Client: Which surface of the target, a sugar aldolase from Enterobacterales, does this nanobody cover?

The target sequence is: MTTLAKEEHALREEMIRIAASFFQRGYATGSAGNLSLLLPDGNILATPTGSCLGNLDPQRLSKVDPQGEWLSGDKPSKEVRFHLALYRNNPCCKAVVHLHSTWSTALSCLEGLDPQNVIRPFYPPMW

The starting nanobody is: QVQLQESGGGLVQPGGSLRLSCAASGSISSLFRMGWYRQDPGKGRELVALIYRRGYLEYAGSVKGRFTISRDNAKNTVYLEMSSLKPEDTAVYYCNADRGSIDEPDVDFWGQGTQVTVSS

Structure prediction before any mutation:
Amino acid sequence: MTTLAKEEHALREEMIRIAASFFQRGYATGSAGNLSLLLPDGNILATPTGSCLGNLDPQRLSKVDPQGEWLSGDKPSKEVRFHLALYRNNPCCKAVVHLHSTWSTALSCLEGLDPQNVIRPFYPPMW
Amino acid sequence: QVQLQESGGGLVQPGGSLRLSCAASGSISSLFRMGWYRQDPGKGRELVALIYRRGYLEYAGSVKGRFTISRDNAKNTVYLEMSSLKPEDTAVYYCNADRGSIDEPDVDFWGQGTQVTVSS
Repeated sequence: MTTLAKEEHALREEMIRIAASFFQRGYATGSAGNLSLLLPDGNILATPTGSCLGNLDPQRLSKVDPQGEWLSGDKPSKEVRFHLALYRNNPCCKAVVHLHSTWSTALSCLEGLDPQNVIRPFYPPMW
Repeated sequence: QVQLQESGGGLVQPGGSLRLSCAASGSISSLFRMGWYRQDPGKGRELVALIYRRGYLEYAGSVKGRFTISRDNAKNTVYLEMSSLKPEDTAVYYCNADRGSIDEPDVDFWGQGTQVTVSS
């Protein structure tokens, strides 16, 4: 297993843990919400269309390139295009989370993978 | 508006080999994943193998090492090379093609199926 393959494997497992934390804390229910992580190879892991953050399979996560082409895994959430825009406009962004709640919908860039630091209120997209 | 035409099925003895083909036509530039599923009577379709446009491959554990999926881009055809066939591989094999672009409709396409029978 190559160094990049080992790093990707670890990030797939970490993505599962992060998504489960959001689900357990009630930030996402059912199939609402989606998450993505930047890989060392410049590609992106994303939650598949229709998936539940509390029940992800690390082997079925969607892999897409920076332009949104589906590379492997299950079909990516169509909302991943908003994640891609955040990565392009925020070079320090390492993860993007999109949450739905009774009170609000939020899209956040994360500079790290710490679930406790998941909601920097924003870098609002530069528009 | 994608049509998939399978061929290559048939009757083979255990340990034998077959090559399935799936020719795609129509609006094929939007296809990001193609592959093979199989179905026993009375059961759901089981994944066999997938090939993604950028060359990634996936196999079901039950066929890994015995089956090889490949693509001829010039003919828009995906192949399944099956070797060391077992009676358990007996099924109708279906070609599947799927759109993966976030800008495309969420629709996949199926062929009509080709029978593979492994029996002495």

Consultant: It covers a patch made mostly of loop, centred on the target's W70, L71 and S72. Charged target residues surround it: acidic D65 and E69, and basic R60, K75 and R81. All structures and binding effects here are computed predictions, not measurements. Numbering runs sequentially along each chain, without an antibody scheme.

Client: Would Y to F at position 52 hurt the binder's grip on the target?

Consultant: No, it is predicted to improve it. In CDR2, the binder's Y52 rests against the target's W70, L71 and S72 and hydrogen-bonds to the backbone of G73. Phenylalanine gives up that bond but keeps the packing, which suggests the ring is what matters. Elsewhere, a like-charge encounter between binder R33 and target R60 disappears, as does the salt bridge from binder D103 to target R81. This candidate becomes the reference, the best design so far, on which further substitutions are made.

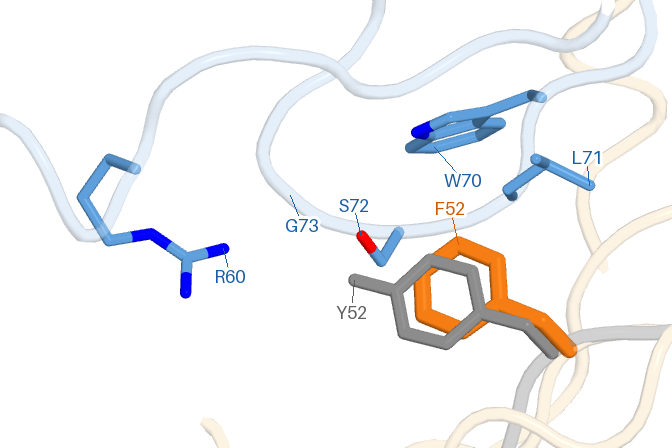
Y to F at position 52, with the old side chain gray, the new one orange, and target residues R60, W70, L71, S72 and G73 blue. These views use one predicted model apiece and draw its polar contacts as dashes; the text goes by what most predictions agree on, which may be fewer bonds.

Client: How does D to L at position 98 alter the way the binder recognises the target?

Consultant: Predicted recognition improves. D98, in CDR3, touches target W70 and forms a salt bridge with target K75. Leucine keeps only the tryptophan contact, where a nonpolar side chain is probably the better partner. The backbones of binder S101 and E104 now hydrogen-bond to K75, and binder D103 regains its bridge. Binder F32, R33 and I102 lose contact with target E69, W70 and R81, respectively. The substitution carries forward.

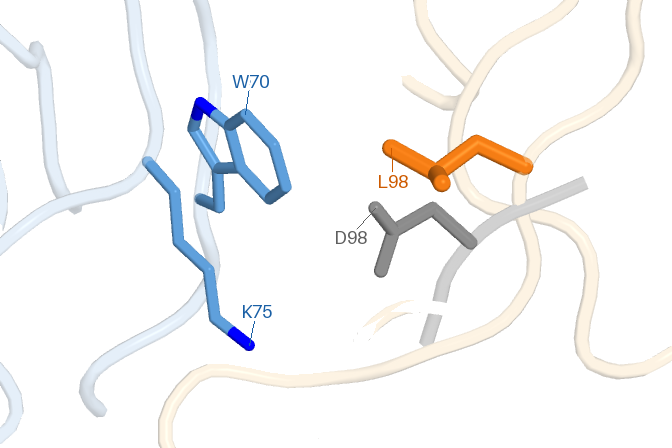
D to L at position 98, beside target W70 and K75.

Client: Is binding lost with R to H at position 54?

Consultant: Yes, predicted binding declines sharply. The binder's R54, in CDR2, bridges to target D65 and E69 while lying against E69 and L71. The histidine candidate cannot be placed reliably on the target. Shorter and mostly uncharged, histidine presumably cannot serve that acidic pair. The reference keeps R54.

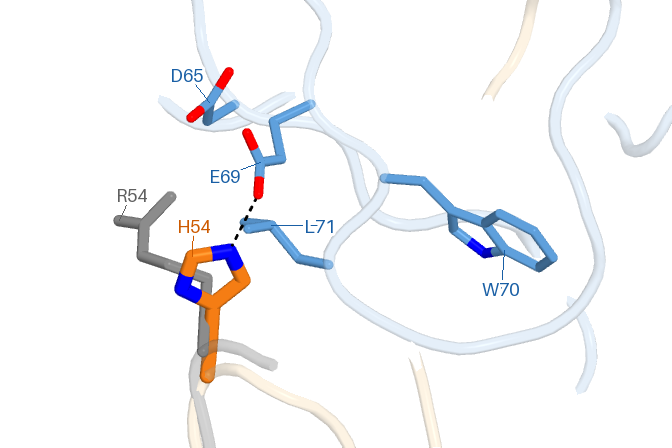
R to H at position 54, with target D65, E69, W70 and L71.

Client: In which direction does L to F at position 31 shift affinity?

Consultant: Neither; computed affinity is about the same. This CDR1 position makes no lasting target contact with either side chain. The bridge from binder R54 to target E69 drops out, without evident cost. L31 stays.

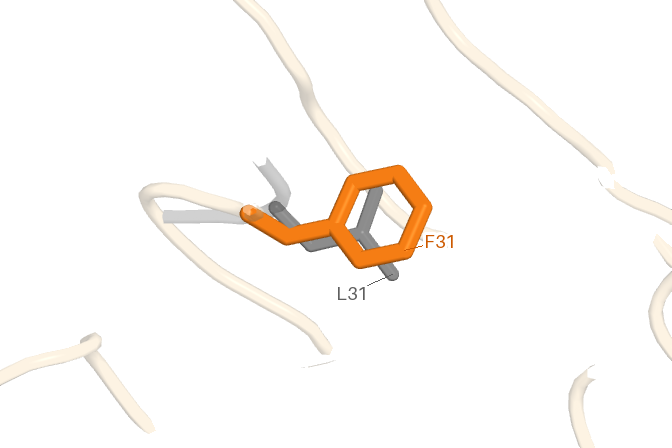
L to F at position 31, with no target residue near enough to draw.

Client: So if I introduce E to D at position 104, does binding go down?

Consultant: No, it is expected to hold steady. Both versions of this CDR3 residue hydrogen-bond to target K75 through the backbone, so side-chain length seems to matter little. The reference is unchanged.

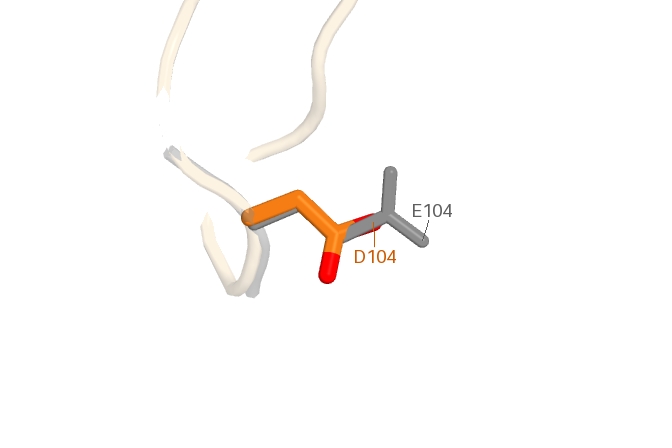
E to D at position 104, with no target residue within drawing range.

Client: How does D to W at position 103 compare with the reference in affinity?

Consultant: It falls short in the predictions. The binder's D103, in CDR3, forms a salt bridge with R81 on a target helix. Tryptophan lies against that arginine instead, which apparently does not make up for the lost charge pairing. D103 is retained.

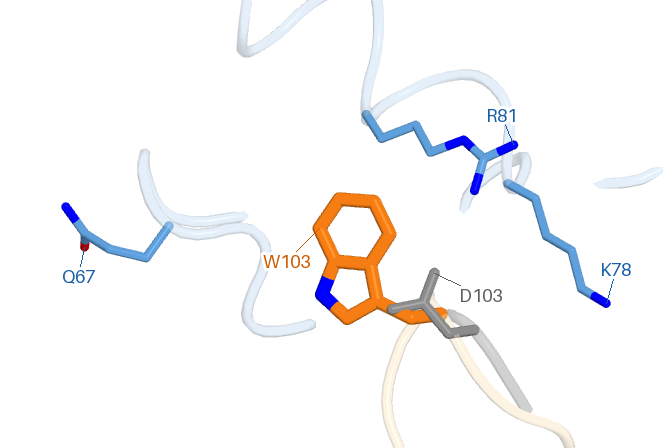
D to W at position 103, with target Q67, K78 and R81.

Client: Would R to M at position 53 hurt the binder's grip?

Consultant: Yes, modelled binding weakens greatly. R53, in CDR2, pairs with target E69, and with methionine no dependable bound arrangement emerges. Methionine is long and flexible but neutral, so the positive charge is probably what counts. R53 stays.

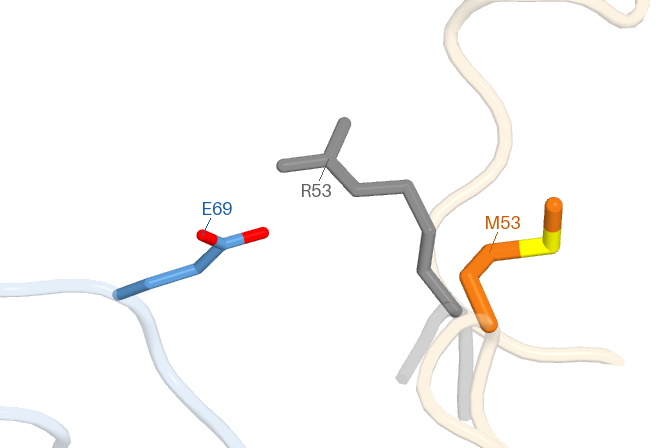
R to M at position 53, beside target E69.

Client: What does Y to E at position 56 do to recognition?

Consultant: Recognition is predicted to worsen. The binder's Y56, also in CDR2, spreads across target K63, L71 and S72, whereas glutamate reaches only S72. It forms no salt bridge with K63, and likely lacks the broad face needed to cover the leucine and the lysine's carbon chain. The reference keeps Y56.

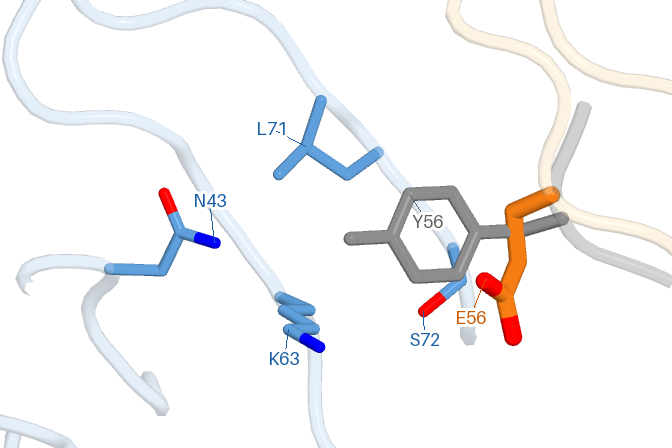
Y to E at position 56, with target N43, K63, L71 and S72.

Client: Is binding lost with I to G at position 102?

Consultant: Yes, computed binding falls steeply. I102, in CDR3, nestles against target P76, K78 and V80, while glycine only grazes K78. Binder S101 and E104 also lose their backbone bonds to target K75, and binder D103 its bridge to target R81. Isoleucine may anchor the whole loop, and glycine's flexibility could add to the damage. I102 remains.

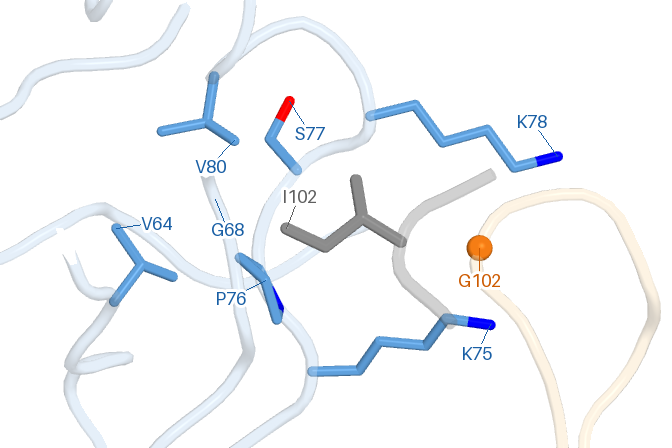
I to G at position 102, with target residues including K75, P76, K78 and V80.

Client: Which way does F to V at position 32 move affinity?

Consultant: Upward, and by a large predicted margin. In the reference, F32 of CDR1 has no persistent target contact, whereas valine settles against target W70. The compact, branched side chain plausibly fits beside the tryptophan better than a bulky ring does. This candidate is the new reference.

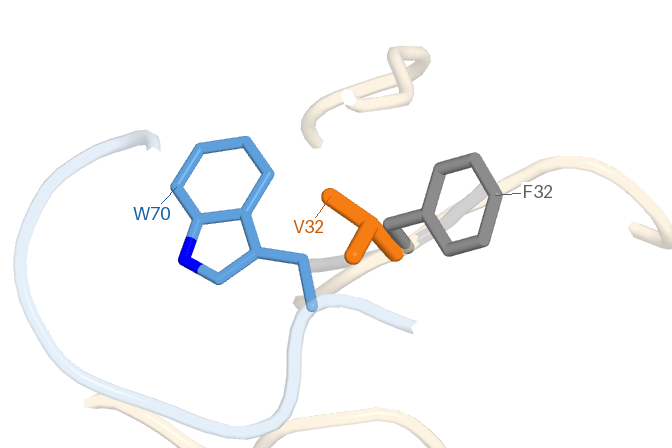
F to V at position 32, beside target W70.

Client: So if I introduce F to E at position 52, does binding go down?

Consultant: Yes, it is predicted to drop a long way. The binder's F52 covers target W70, L71 and S72, and the glutamate candidate finds no convincing placement. Removing the ring and putting a charge against this largely nonpolar spot is the likely cause. F52 stays.

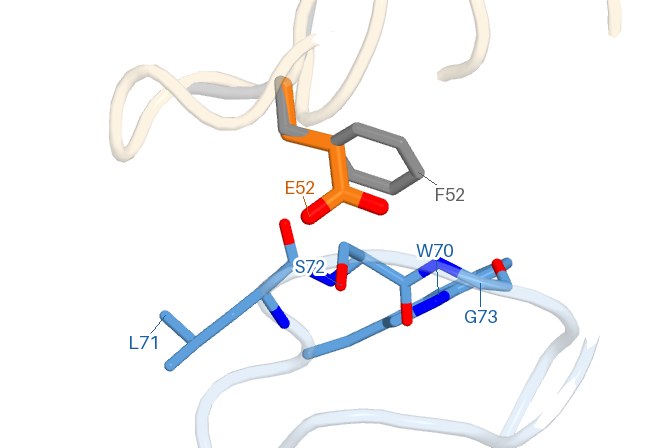
F to E at position 52, laid onto the earlier design's pose, with target W70, L71, S72 and G73.

Client: How does I to E at position 102 compare with the reference?

Consultant: Its expected affinity is lower. Isoleucine here contacts target G68, P76, K78 and V80; glutamate merely brushes K78, despite their opposite charges. Binder D106 gains packing against target K75, but binder R54, D103 and E104 lose their polar links to target E69, R81 and K75, respectively. Together with glycine, this points to a need for nonpolar bulk. I102 is kept.

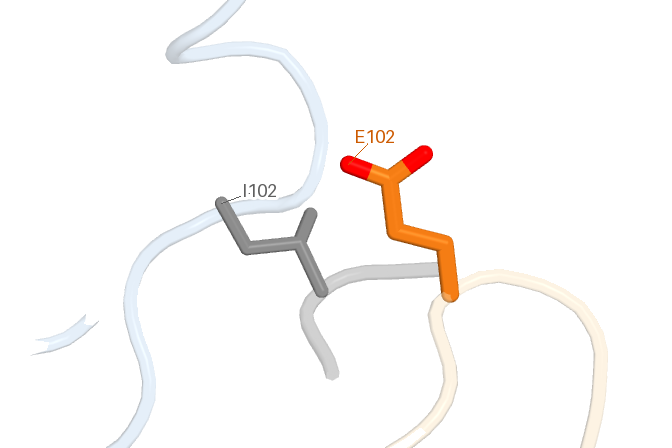
I to E at position 102, with the old binder laid onto the new pose and no target residue close enough to draw.

Client: Would E to S at position 104 loosen the binder's grip?

Consultant: No, modelled binding is about level. Serine preserves the backbone hydrogen bond to target K75, as aspartate does, so the negative charge appears dispensable too. The reference retains E104.

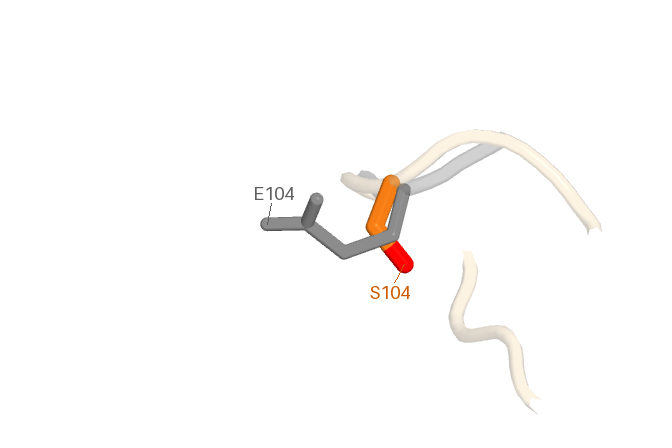
E to S at position 104, with no target residue near enough to show.

Client: How does E to T at position 58 alter recognition?

Consultant: Computed recognition worsens. The binder's E58, in CDR2, makes a salt bridge with target R60 and a hydrogen bond to the backbone of target G73. Threonine holds no stable contact, probably because it lacks both reach and charge. E58 stays.

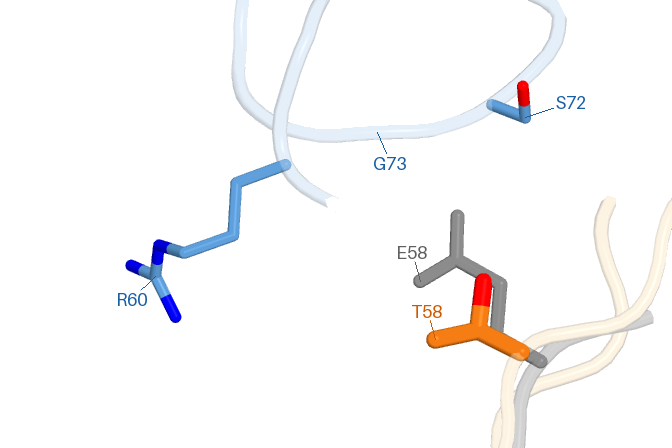
E to T at position 58, with target R60, S72 and G73.

Client: Is binding lost with F to T at position 52?

Consultant: Yes, a large decline is predicted. The ring that lies on target W70, L71 and S72 is gone, and no trustworthy complex emerges to show new contacts. Since neutral threonine fares badly just as glutamate does, unwanted charge is unlikely to be the whole story; the position seems to need a large ring. The reference keeps F52.

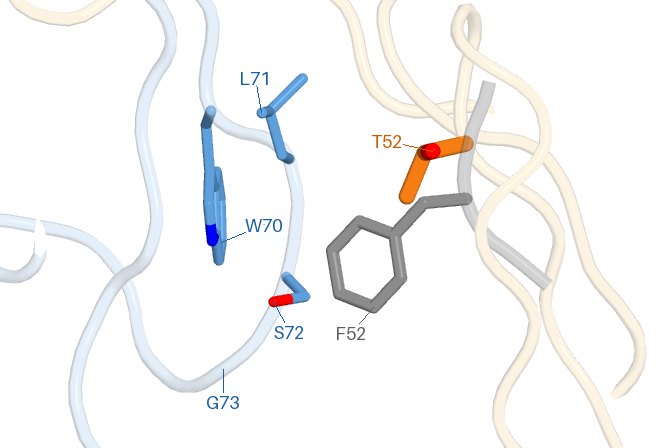
F to T at position 52, with target W70, L71, S72 and G73.

Client: Which design comes out best overall?

Consultant: The one combining Y to F at position 52, D to L at position 98 and F to V at position 32. It is predicted to bind far better than the start, with a confidently modelled interface.

Its sequence is: QVQLQESGGGLVQPGGSLRLSCAASGSISSLVRMGWYRQDPGKGRELVALIFRRGYLEYAGSVKGRFTISRDNAKNTVYLEMSSLKPEDTAVYYCNALRGSIDEPDVDFWGQGTQVTVSS

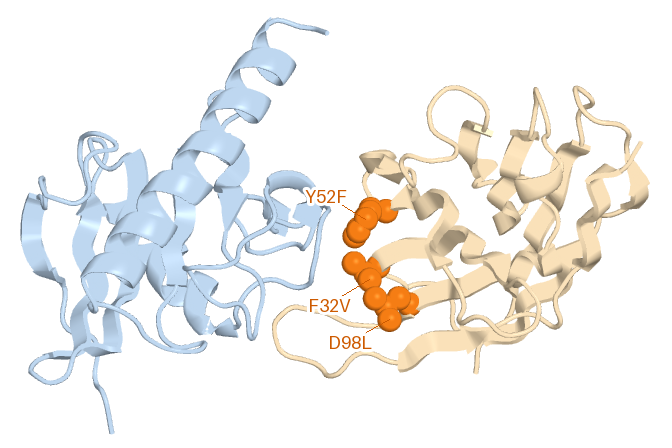
The whole final complex, with the target pale blue, the binder pale orange, and side chains that differ from the start as orange spheres.

Client: What does this target want from a binder?

Consultant: The predictions favor nonpolar packing around target W70, supplied by binder V32, F52 and L98, with the ring of Y56 extending the cover over target K63, L71 and S72. They also favor a hydrophobic anchor, binder I102, against target P76, K78 and V80.

Around these, they favor matched charges: binder R53 and R54 at the target's acidic D65 and E69 patch, binder E58 at target R60, and binder D103 at target R81. Target K75 is held by binder D106 and the backbones of positions 101 and 104. Positions 31 and 104 tolerate the substitutions tried.

The changes to avoid, on these predictions, are removing the rings at 52 or 56, putting glycine or an acid at 102, and giving up the charges at 53, 54, 58 or 103.